# Reading a nanobody interface, mutant by mutant

A tryptophan, followed in its loop by a histidine and a phenylalanine, marks this site on an SCP domain-containing protein from Rhodobacterales. The binder is a 126-residue nanobody. Every structure and outcome here is computed, and nothing is measured in a laboratory.

Target sequence: MVRLTALMTAAVVALAACQPATPTAGTDGKPLSKVYKIGRNDAGKLQFRMLDSVNALRQAQGVAPVTLNPKLNAAAATHSRDMAAQNRPWHFGSDGSSPIDRVQRVGYTGQLVGENISESYETELETLGAWIEQPDTRRTIMSANAQDMGFSWHQESNGKIWWTMIMGNPSSTPLIPSANPSASRLVPDRVDNPEDTATDEQAETIVGTTG

Starting binder: EVQLVESGGGVVQPGGSLRLSCAASGFTFSEYNMYWYRQAAGIERELIASISNRGWTYYVKSVKGRFTISRDNSENTMYLQMNSLRAEDTGLYYCAKPDPEYKGPSAWSVDRKFYWGQGTLVTVSS

Predicted structure:
Amino acid sequence: MVRLTALMTAAVVALAACQPATPTAGTDGKPLSKVYKIGRNDAGKLQFRMLDSVNALRQAQGVAPVTLNPKLNAAAATHSRDMAAQNRPWHFGSDGSSPIDRVQRVGYTGQLVGENISESYETELETLGAWIEQPDTRRTIMSANAQDMGFSWHQESNGKIWWTMIMGNPSSTPLIPSANPSASRLVPDRVDNPEDTATDEQAETIVGTTG
Amino acid sequence: EVQLVESGGGVVQPGGSLRLSCAASGFTFSEYNMYWYRQAAGIERELIASISNRGWTYYVKSVKGRFTISRDNSENTMYLQMNSLRAEDTGLYYCAKPDPEYKGPSAWSVDRKFYWGQGTLVTVSS
Repeated sequence: MVRLTALMTAAVVALAACQPATPTAGTDGKPLSKVYKIGRNDAGKLQFRMLDSVNALRQAQGVAPVTLNPKLNAAAATHSRDMAAQNRPWHFGSDGSSPIDRVQRVGYTGQLVGENISESYETELETLGAWIEQPDTRRTIMSANAQDMGFSWHQESNGKIWWTMIMGNPSSTPLIPSANPSASRLVPDRVDNPEDTATDEQAETIVGTTG
Repeated sequence: EVQLVESGGGVVQPGGSLRLSCAASGFTFSEYNMYWYRQAAGIERELIASISNRGWTYYVKSVKGRFTISRDNSENTMYLQMNSLRAEDTGLYYCAKPDPEYKGPSAWSVDRKFYWGQGTLVTVSS
């Protein structure tokens, strides 16, 4: 019941009752998209939706499906929280842990295949799309060595989401090297062919250091 | 094209100090996490320190407290200050840029790929 005598106070009350608008903070005045929020009751559905989408992509390329692993889910959740707390999209934990250390810490008896991370305001499926488009994150998802998947996130109050996916192999047998020919890869040769020449500067430098 | 050029290596007595530099070009340096590795004779390269694009640092136990990694994004240069040097620190020191690490999405695996410099030699001897 409004009993305020001044019309100006009625305007103030109306402003106080305004719902929080989406921030107007687009660059150049562009309207912002609706913030994607993951509900507490939706976590399992989101993990299985990611699993189903990953397995559809794997099946299309003839790669065996993966299964969700609760230990890898826990490792992914912990790292997502750590990244958010540190504001740092990085594979090393604030406690000095590597991805290998974290999967061992949760009692996973298999081997790490790889870890994907990102930060965004987007959905899990848009995040998967971005990971598939990039060679290194795609290789983690499509690895024939992967049999187990963990997937989790942490969402901040402003809507930013820190995503972690972990692929593992439950076997103790040494992993088969990826069929990834980018072994010419990291020592790109400044000549035409990225790596396979005898004049590779990286190889010469290494050889030249022997006493 | 990506280039990494290390400098600052040399001969130093135990307990001495050296400062290594890595001049980077051919990519937007400020957007990438960067790494120092070293290689002693007959041993595989080992990670010793890393620095994120936002300046967070990581050190392996054997150098923590003695080495300091830093970066100057305006000069596209990463540094490694090495204090209290020991004979065990002798080796080739490499600057490394991940590939393909993109800002935002990132992968880590045991077969992770890097661009490398030629290395700079550090010799700790009496």

Numbering runs sequentially along each chain, not by an antibody scheme, and residues belong to the binder unless marked as the target's. At the start, S52, W56 and Y58 of the CDR2 loop gather around target W90, while S106 and W108 of CDR3 form backbone hydrogen bonds with a target strand. Each mutant is made from, and compared with, the baseline: the best design so far.

## 1. Positions 56 and 115

How do W to L at position 56 and Y to I at position 115 together affect affinity?

Predicted affinity decreases. W56 lies against target R88 and W90, while Y115 has no stable contact. The mutant cannot be placed reliably. Loss of the large ring at 56 is a plausible cause, but the two substitutions are not separated.

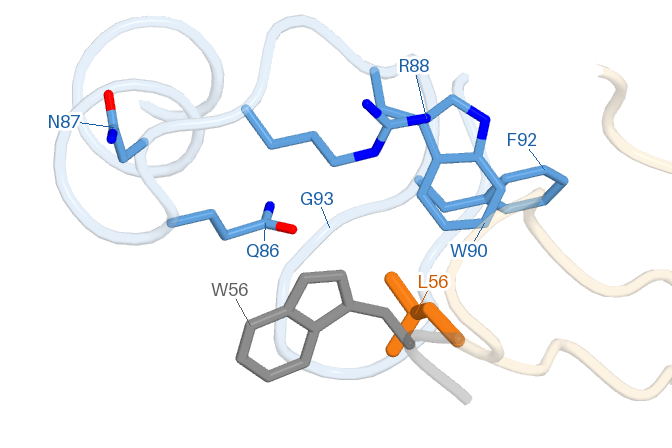
W to L at position 56, with the old side chain gray, the new one orange and target residues, including R88 and W90, blue. Here and below, any dashes link polar atoms that lie close in one sampled model; a bond that most other predictions lack is treated as absent in the text.

## 2. Position 111

What is the binding consequence of D to W at position 111?

Greatly reduced binding is predicted. D111 in CDR3 only grazes target R139 and S178, and the mutant's pose is uncertain. Such light contacts explain little, though the added bulk or the lost negative charge may matter.

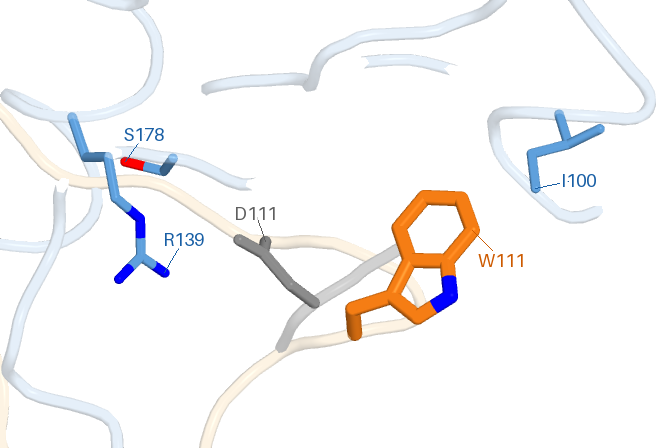
D to W at position 111, laid onto the earlier pose near target R139 and S178.

## 3. Position 106

Does binding get worse or better with S to R at position 106?

Most likely neither, by prediction. Arginine loses serine's side-chain hydrogen bond to target H91 but keeps the backbone bonds to target H91 and I117. The pose shifts, and D111 gains a salt bridge to target R139. The serine hydroxyl appears dispensable.

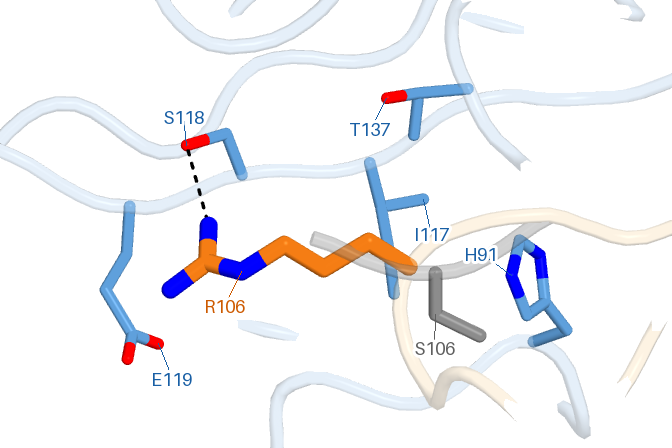
S to R at position 106, beside target H91 and I117.

## 4. Position 102

Is the mutant with Y to H at position 102 going to bind worse?

No, about equally in the model. Tyrosine rests against target Q134, whereas histidine, in a shifted pose, touches target R139 and hydrogen-bonds to it. One polar ring seems to trade evenly for another.

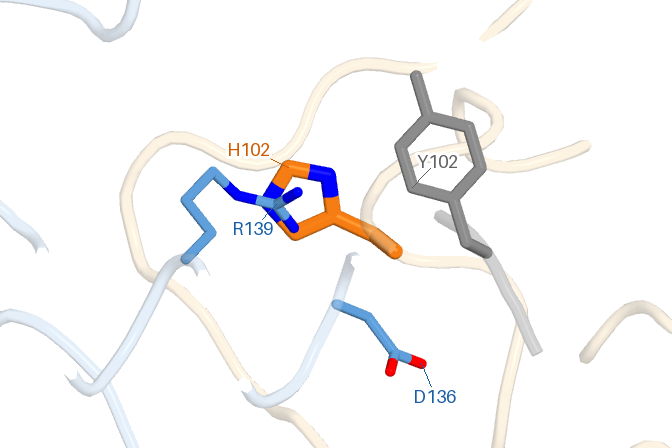
Y to H at position 102 near target D136 and R139, with the old binder laid onto the new pose.

## 5. Position 35

Is Y to I at position 35 a help, a hindrance or neither?

A predicted hindrance. Y35 in CDR1 only brushes target W90 and F92, yet no dependable pose emerges with isoleucine. Perhaps the tyrosine ring supports the surface that receives these two aromatic residues.

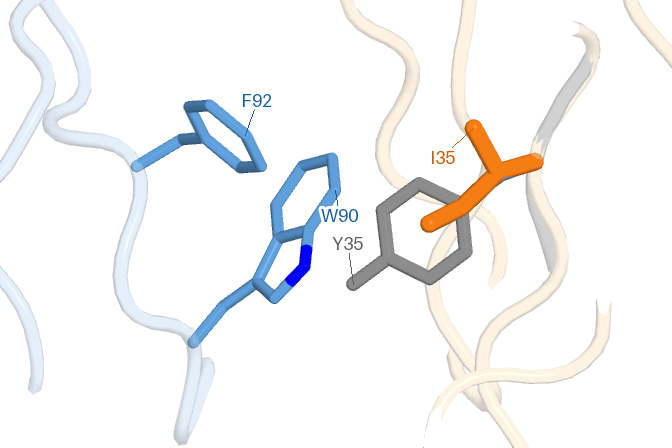
Y to I at position 35, laid onto the earlier pose beside target W90 and F92.

## 6. Position 115

Does Y to A at position 115 give better or worse binding than the baseline?

Neither: computed binding is about the same. The pose shifts, but neither side chain holds a steady contact. This tolerance points toward position 56 as the trouble in the first mutant, although isoleucine at 115 is untested alone.

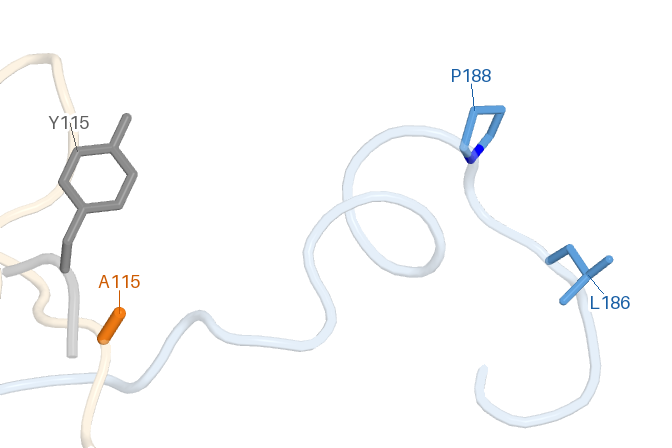
Y to A at position 115, with target L186 and P188.

## 7. Position 107

What does A to R at position 107 do to affinity?

Predicted affinity falls sharply. A107 nestles against D136 and T137 in a target helix, and the mutant has no trustworthy pose. A space suited to a methyl group probably cannot take a long, charged side chain.

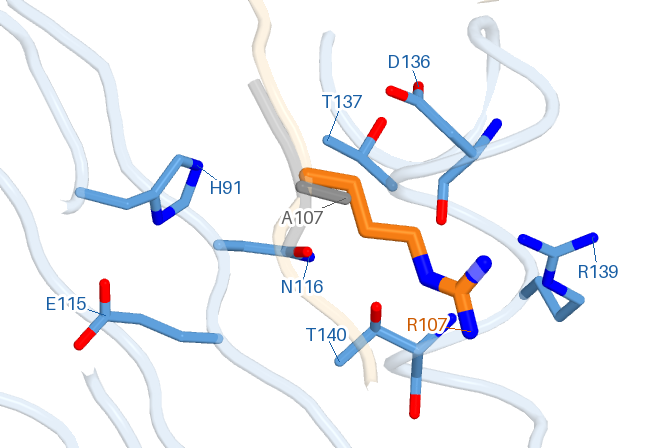
A to R at position 107, laid onto the earlier pose near target D136, T137 and R139.

## 8. Position 112

What follows for binding from R to M at position 112?

Enhanced binding is predicted, and this mutant becomes the baseline. R112 in CDR3 skims target L186, while methionine makes no lasting contact. The binder adopts a different pose, so the benefit may be indirect; local contacts do not explain it.

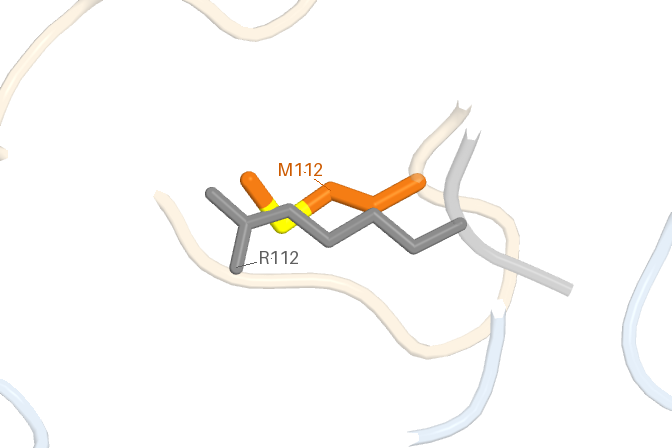
R to M at position 112, with the old binder laid onto the new pose and no target residue close enough to draw.

## 9. Position 56

Is binding worse or better with W to V at position 56?

Far worse, the prediction says. W56 now spans target R88, P89 and W90, and the valine mutant cannot be placed with confidence. Together with the earlier leucine mutant, this suggests that a smaller aliphatic group cannot replace the broad, flat ring.

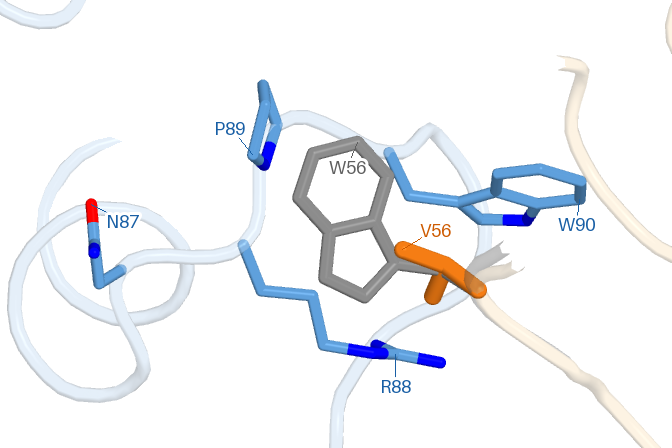
W to V at position 56, laid onto the earlier pose beside target R88, P89 and W90.

## 10. Position 33

Is the mutant with N to D at position 33 going to bind worse?

No, far better in the model, and it becomes the baseline. N33 in CDR1 simply leans on target W90, whereas aspartate hydrogen-bonds to it. A carboxylate is a good acceptor for the tryptophan ring's NH, which may explain the gain. The shifted pose also brings Y58 against target S98 and gives Y102 a hydrogen bond to target R139.

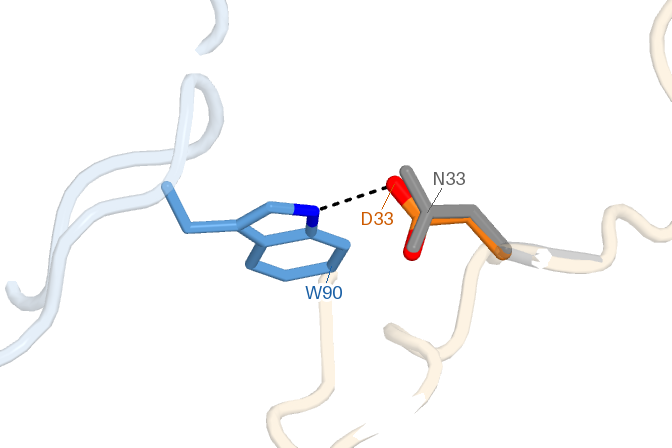
N to D at position 33 beside target W90, with the old binder laid onto the new pose.

## 11. Position 106

Does S to I at position 106 help, hinder or do neither?

It hinders predicted binding. The backbone bonds to target H91 and I117 survive, and isoleucine adds contact with target T137, so the contacts show no obvious fault. Since arginine is tolerated in an earlier baseline, branching next to the backbone is a likelier problem than size.

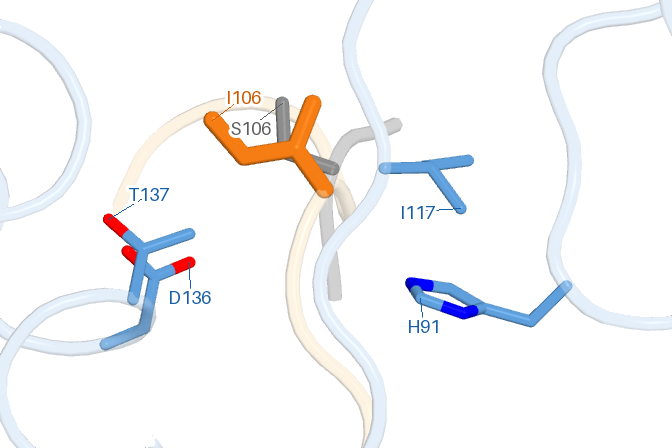
S to I at position 106, with target H91, I117 and T137.

## 12. Positions 52 and 57

With S to I at position 52 and T to D at position 57, is binding better or worse than the baseline's?

Much worse: computed binding drops steeply. Position 52 still touches target W90, and 57 keeps its backbone bond to target R88. However, the pose moves, D33 loses its hydrogen bond to target W90, and S50 and Y35 lose their packing against target W90 and F92, respectively. Either substitution, or both, could be disturbing this cluster.

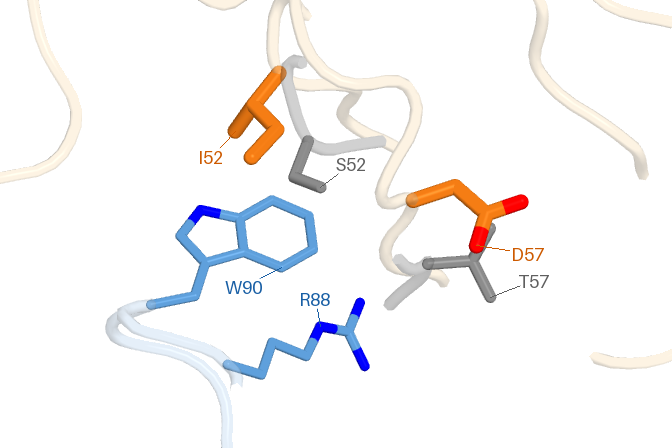
S to I at position 52 and T to D at position 57, beside target R88 and W90.

## 13. Positions 100 and 104

How do P to D at position 100 and G to P at position 104 together affect affinity?

Predicted affinity increases, and both substitutions join the baseline. Neither new residue contacts the target steadily; of the old pair, only G104 grazes it, at target D136. A107 gains a backbone bond to target D136 and D33 settles against target W90, while T57 loses its bond to target R88. Proline restricts the backbone, so the pair may act by reshaping CDR3.

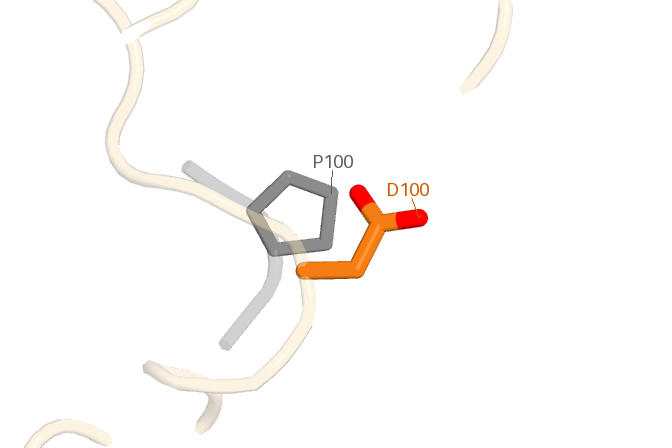
P to D at position 100, with no target residue close enough to draw.

## 14. Positions 58 and 109

What is the binding consequence of Y to K at position 58 with S to I at position 109?

Greatly reduced binding is predicted. Y58 covers target W90, F92, G96 and S98, while S109 lightly meets target V113, G114 and R139. No reliable pose results. Lysine may forfeit the ring's packing and isoleucine may crowd the strand, but neither effect is isolated.

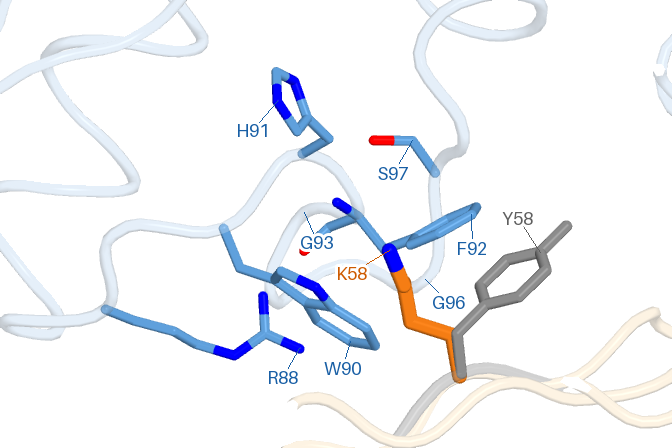
Y to K at position 58, laid onto the earlier pose near target W90, F92 and G96.

## 15. Position 109

Does binding get worse or better with S to D at position 109?

Most likely worse, by prediction. Aspartate replaces serine's faint contacts with a salt bridge to target R139 and a hydrogen bond to target T140. As the pose shifts, though, D33 loses packing against target W90, and E101 against target P135 and D136. These losses, or the cost of stripping water from a charge, may outweigh the new bonds.

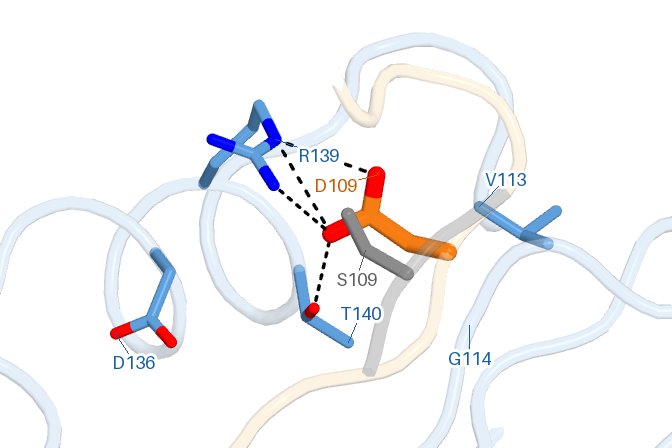
S to D at position 109 near target R139 and T140, with the old binder laid onto the new pose.

## 16. Positions 102 and 106

Is the mutant with Y to P at position 102 and S to R at position 106 going to bind worse?

No, about equally in the model. Proline gives up tyrosine's contacts with target D136 and R139. Arginine drops serine's hydrogen bond to target Q134, but keeps both backbone bonds and rests against target I117. Either the lost contacts matter little or the rearrangement compensates.

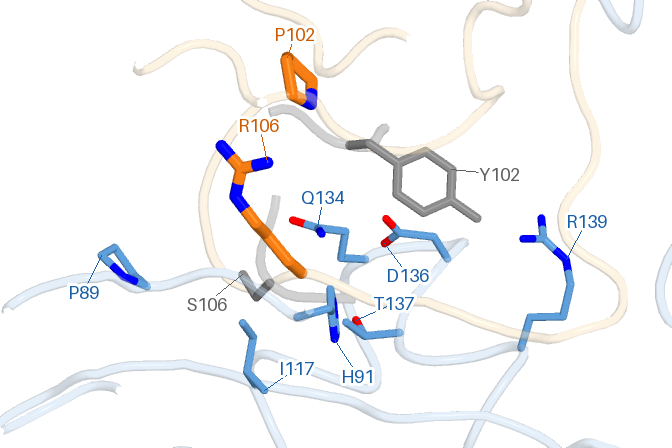
Y to P at position 102 and S to R at position 106, with target H91, I117, D136 and R139.

## 17. Position 109

Is S to G at position 109 a help, a hindrance or neither?

Neither, really, for predicted binding. Glycine still brushes target V113 and G114. E101 and Y102 lose their bonds to target R139, while D111 gains a backbone bond to it. The serine side chain seems to contribute little.

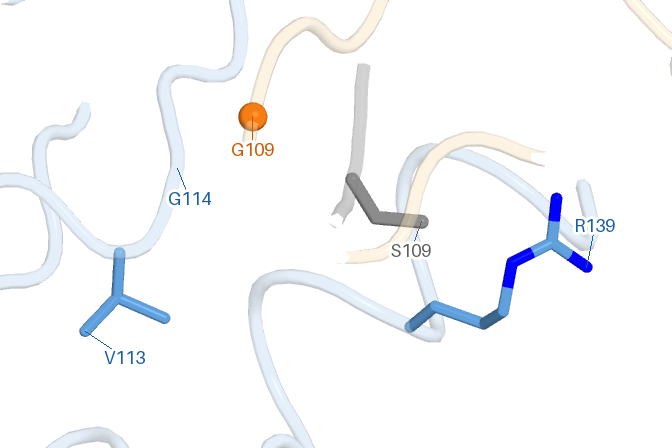
S to G at position 109, beside target V113, G114 and R139.

## 18. Position 50

Does S to W at position 50 give better or worse binding than the baseline?

Far worse, as computed. S50 touches target W90, and tryptophan reaches target F92 as well. But Y58 loses its packing against target W90, although it gains a hydrogen bond to the backbone of target G96. The extra ring probably crowds a well-filled patch.

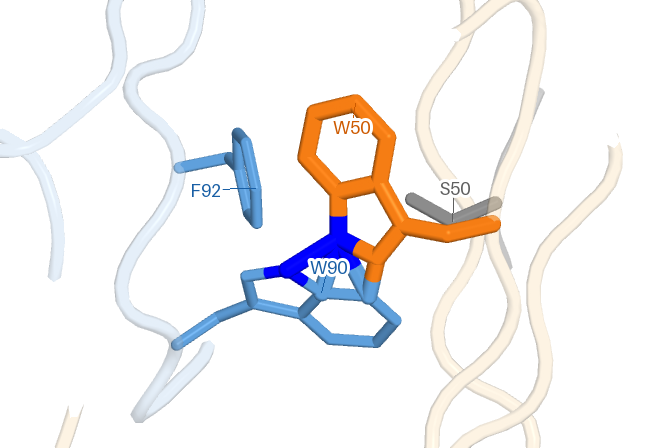
S to W at position 50, beside target W90 and F92.

## What the target wants

The best design carries N to D at position 33, P to D at position 100, G to P at position 104 and R to M at position 112. It is predicted to bind far better than the start, with a confidently modelled interface.

Final binder: EVQLVESGGGVVQPGGSLRLSCAASGFTFSEYDMYWYRQAAGIERELIASISNRGWTYYVKSVKGRFTISRDNSENTMYLQMNSLRAEDTGLYYCAKPDDEYKPPSAWSVDMKFYWGQGTLVTVSS

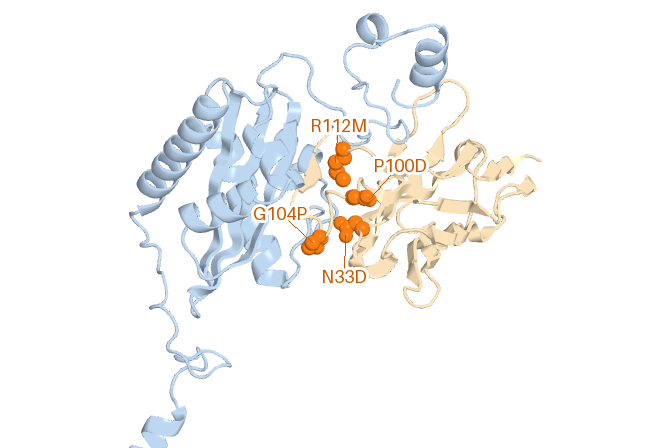
The final complex, with the target pale blue, the binder pale orange and the side chains that differ from the start as orange spheres.

The predictions favor a close fit around target W90 and F92: aspartate at 33 to accept a hydrogen bond, aromatic rings at 35 and 56, and a small residue at 50. Serine at 52 and tyrosine at 58 also look worth keeping, though each is changed only as part of a pair.

They also favor a CDR3 whose backbone pairs with the target strand, joining S106, W108 and V110 to target I117, E115 and V113. W108, never substituted here, lies among target H91, F92, P99, I100 and L112. Alanine suits 107, serine or glycine suits 109, and aspartate at 111 complements target R139. Methionine at 112 and the pairing of D100 with P104 are favored without steady contacts, while 102 and 115 appear tolerant.

The predictions disfavor bulk at 50, 107 and 111, isoleucine at 106, aspartate at 109, and aliphatic replacements for the rings at 35 and 56. They give little reason to add a contact if it loosens the fit around target W90.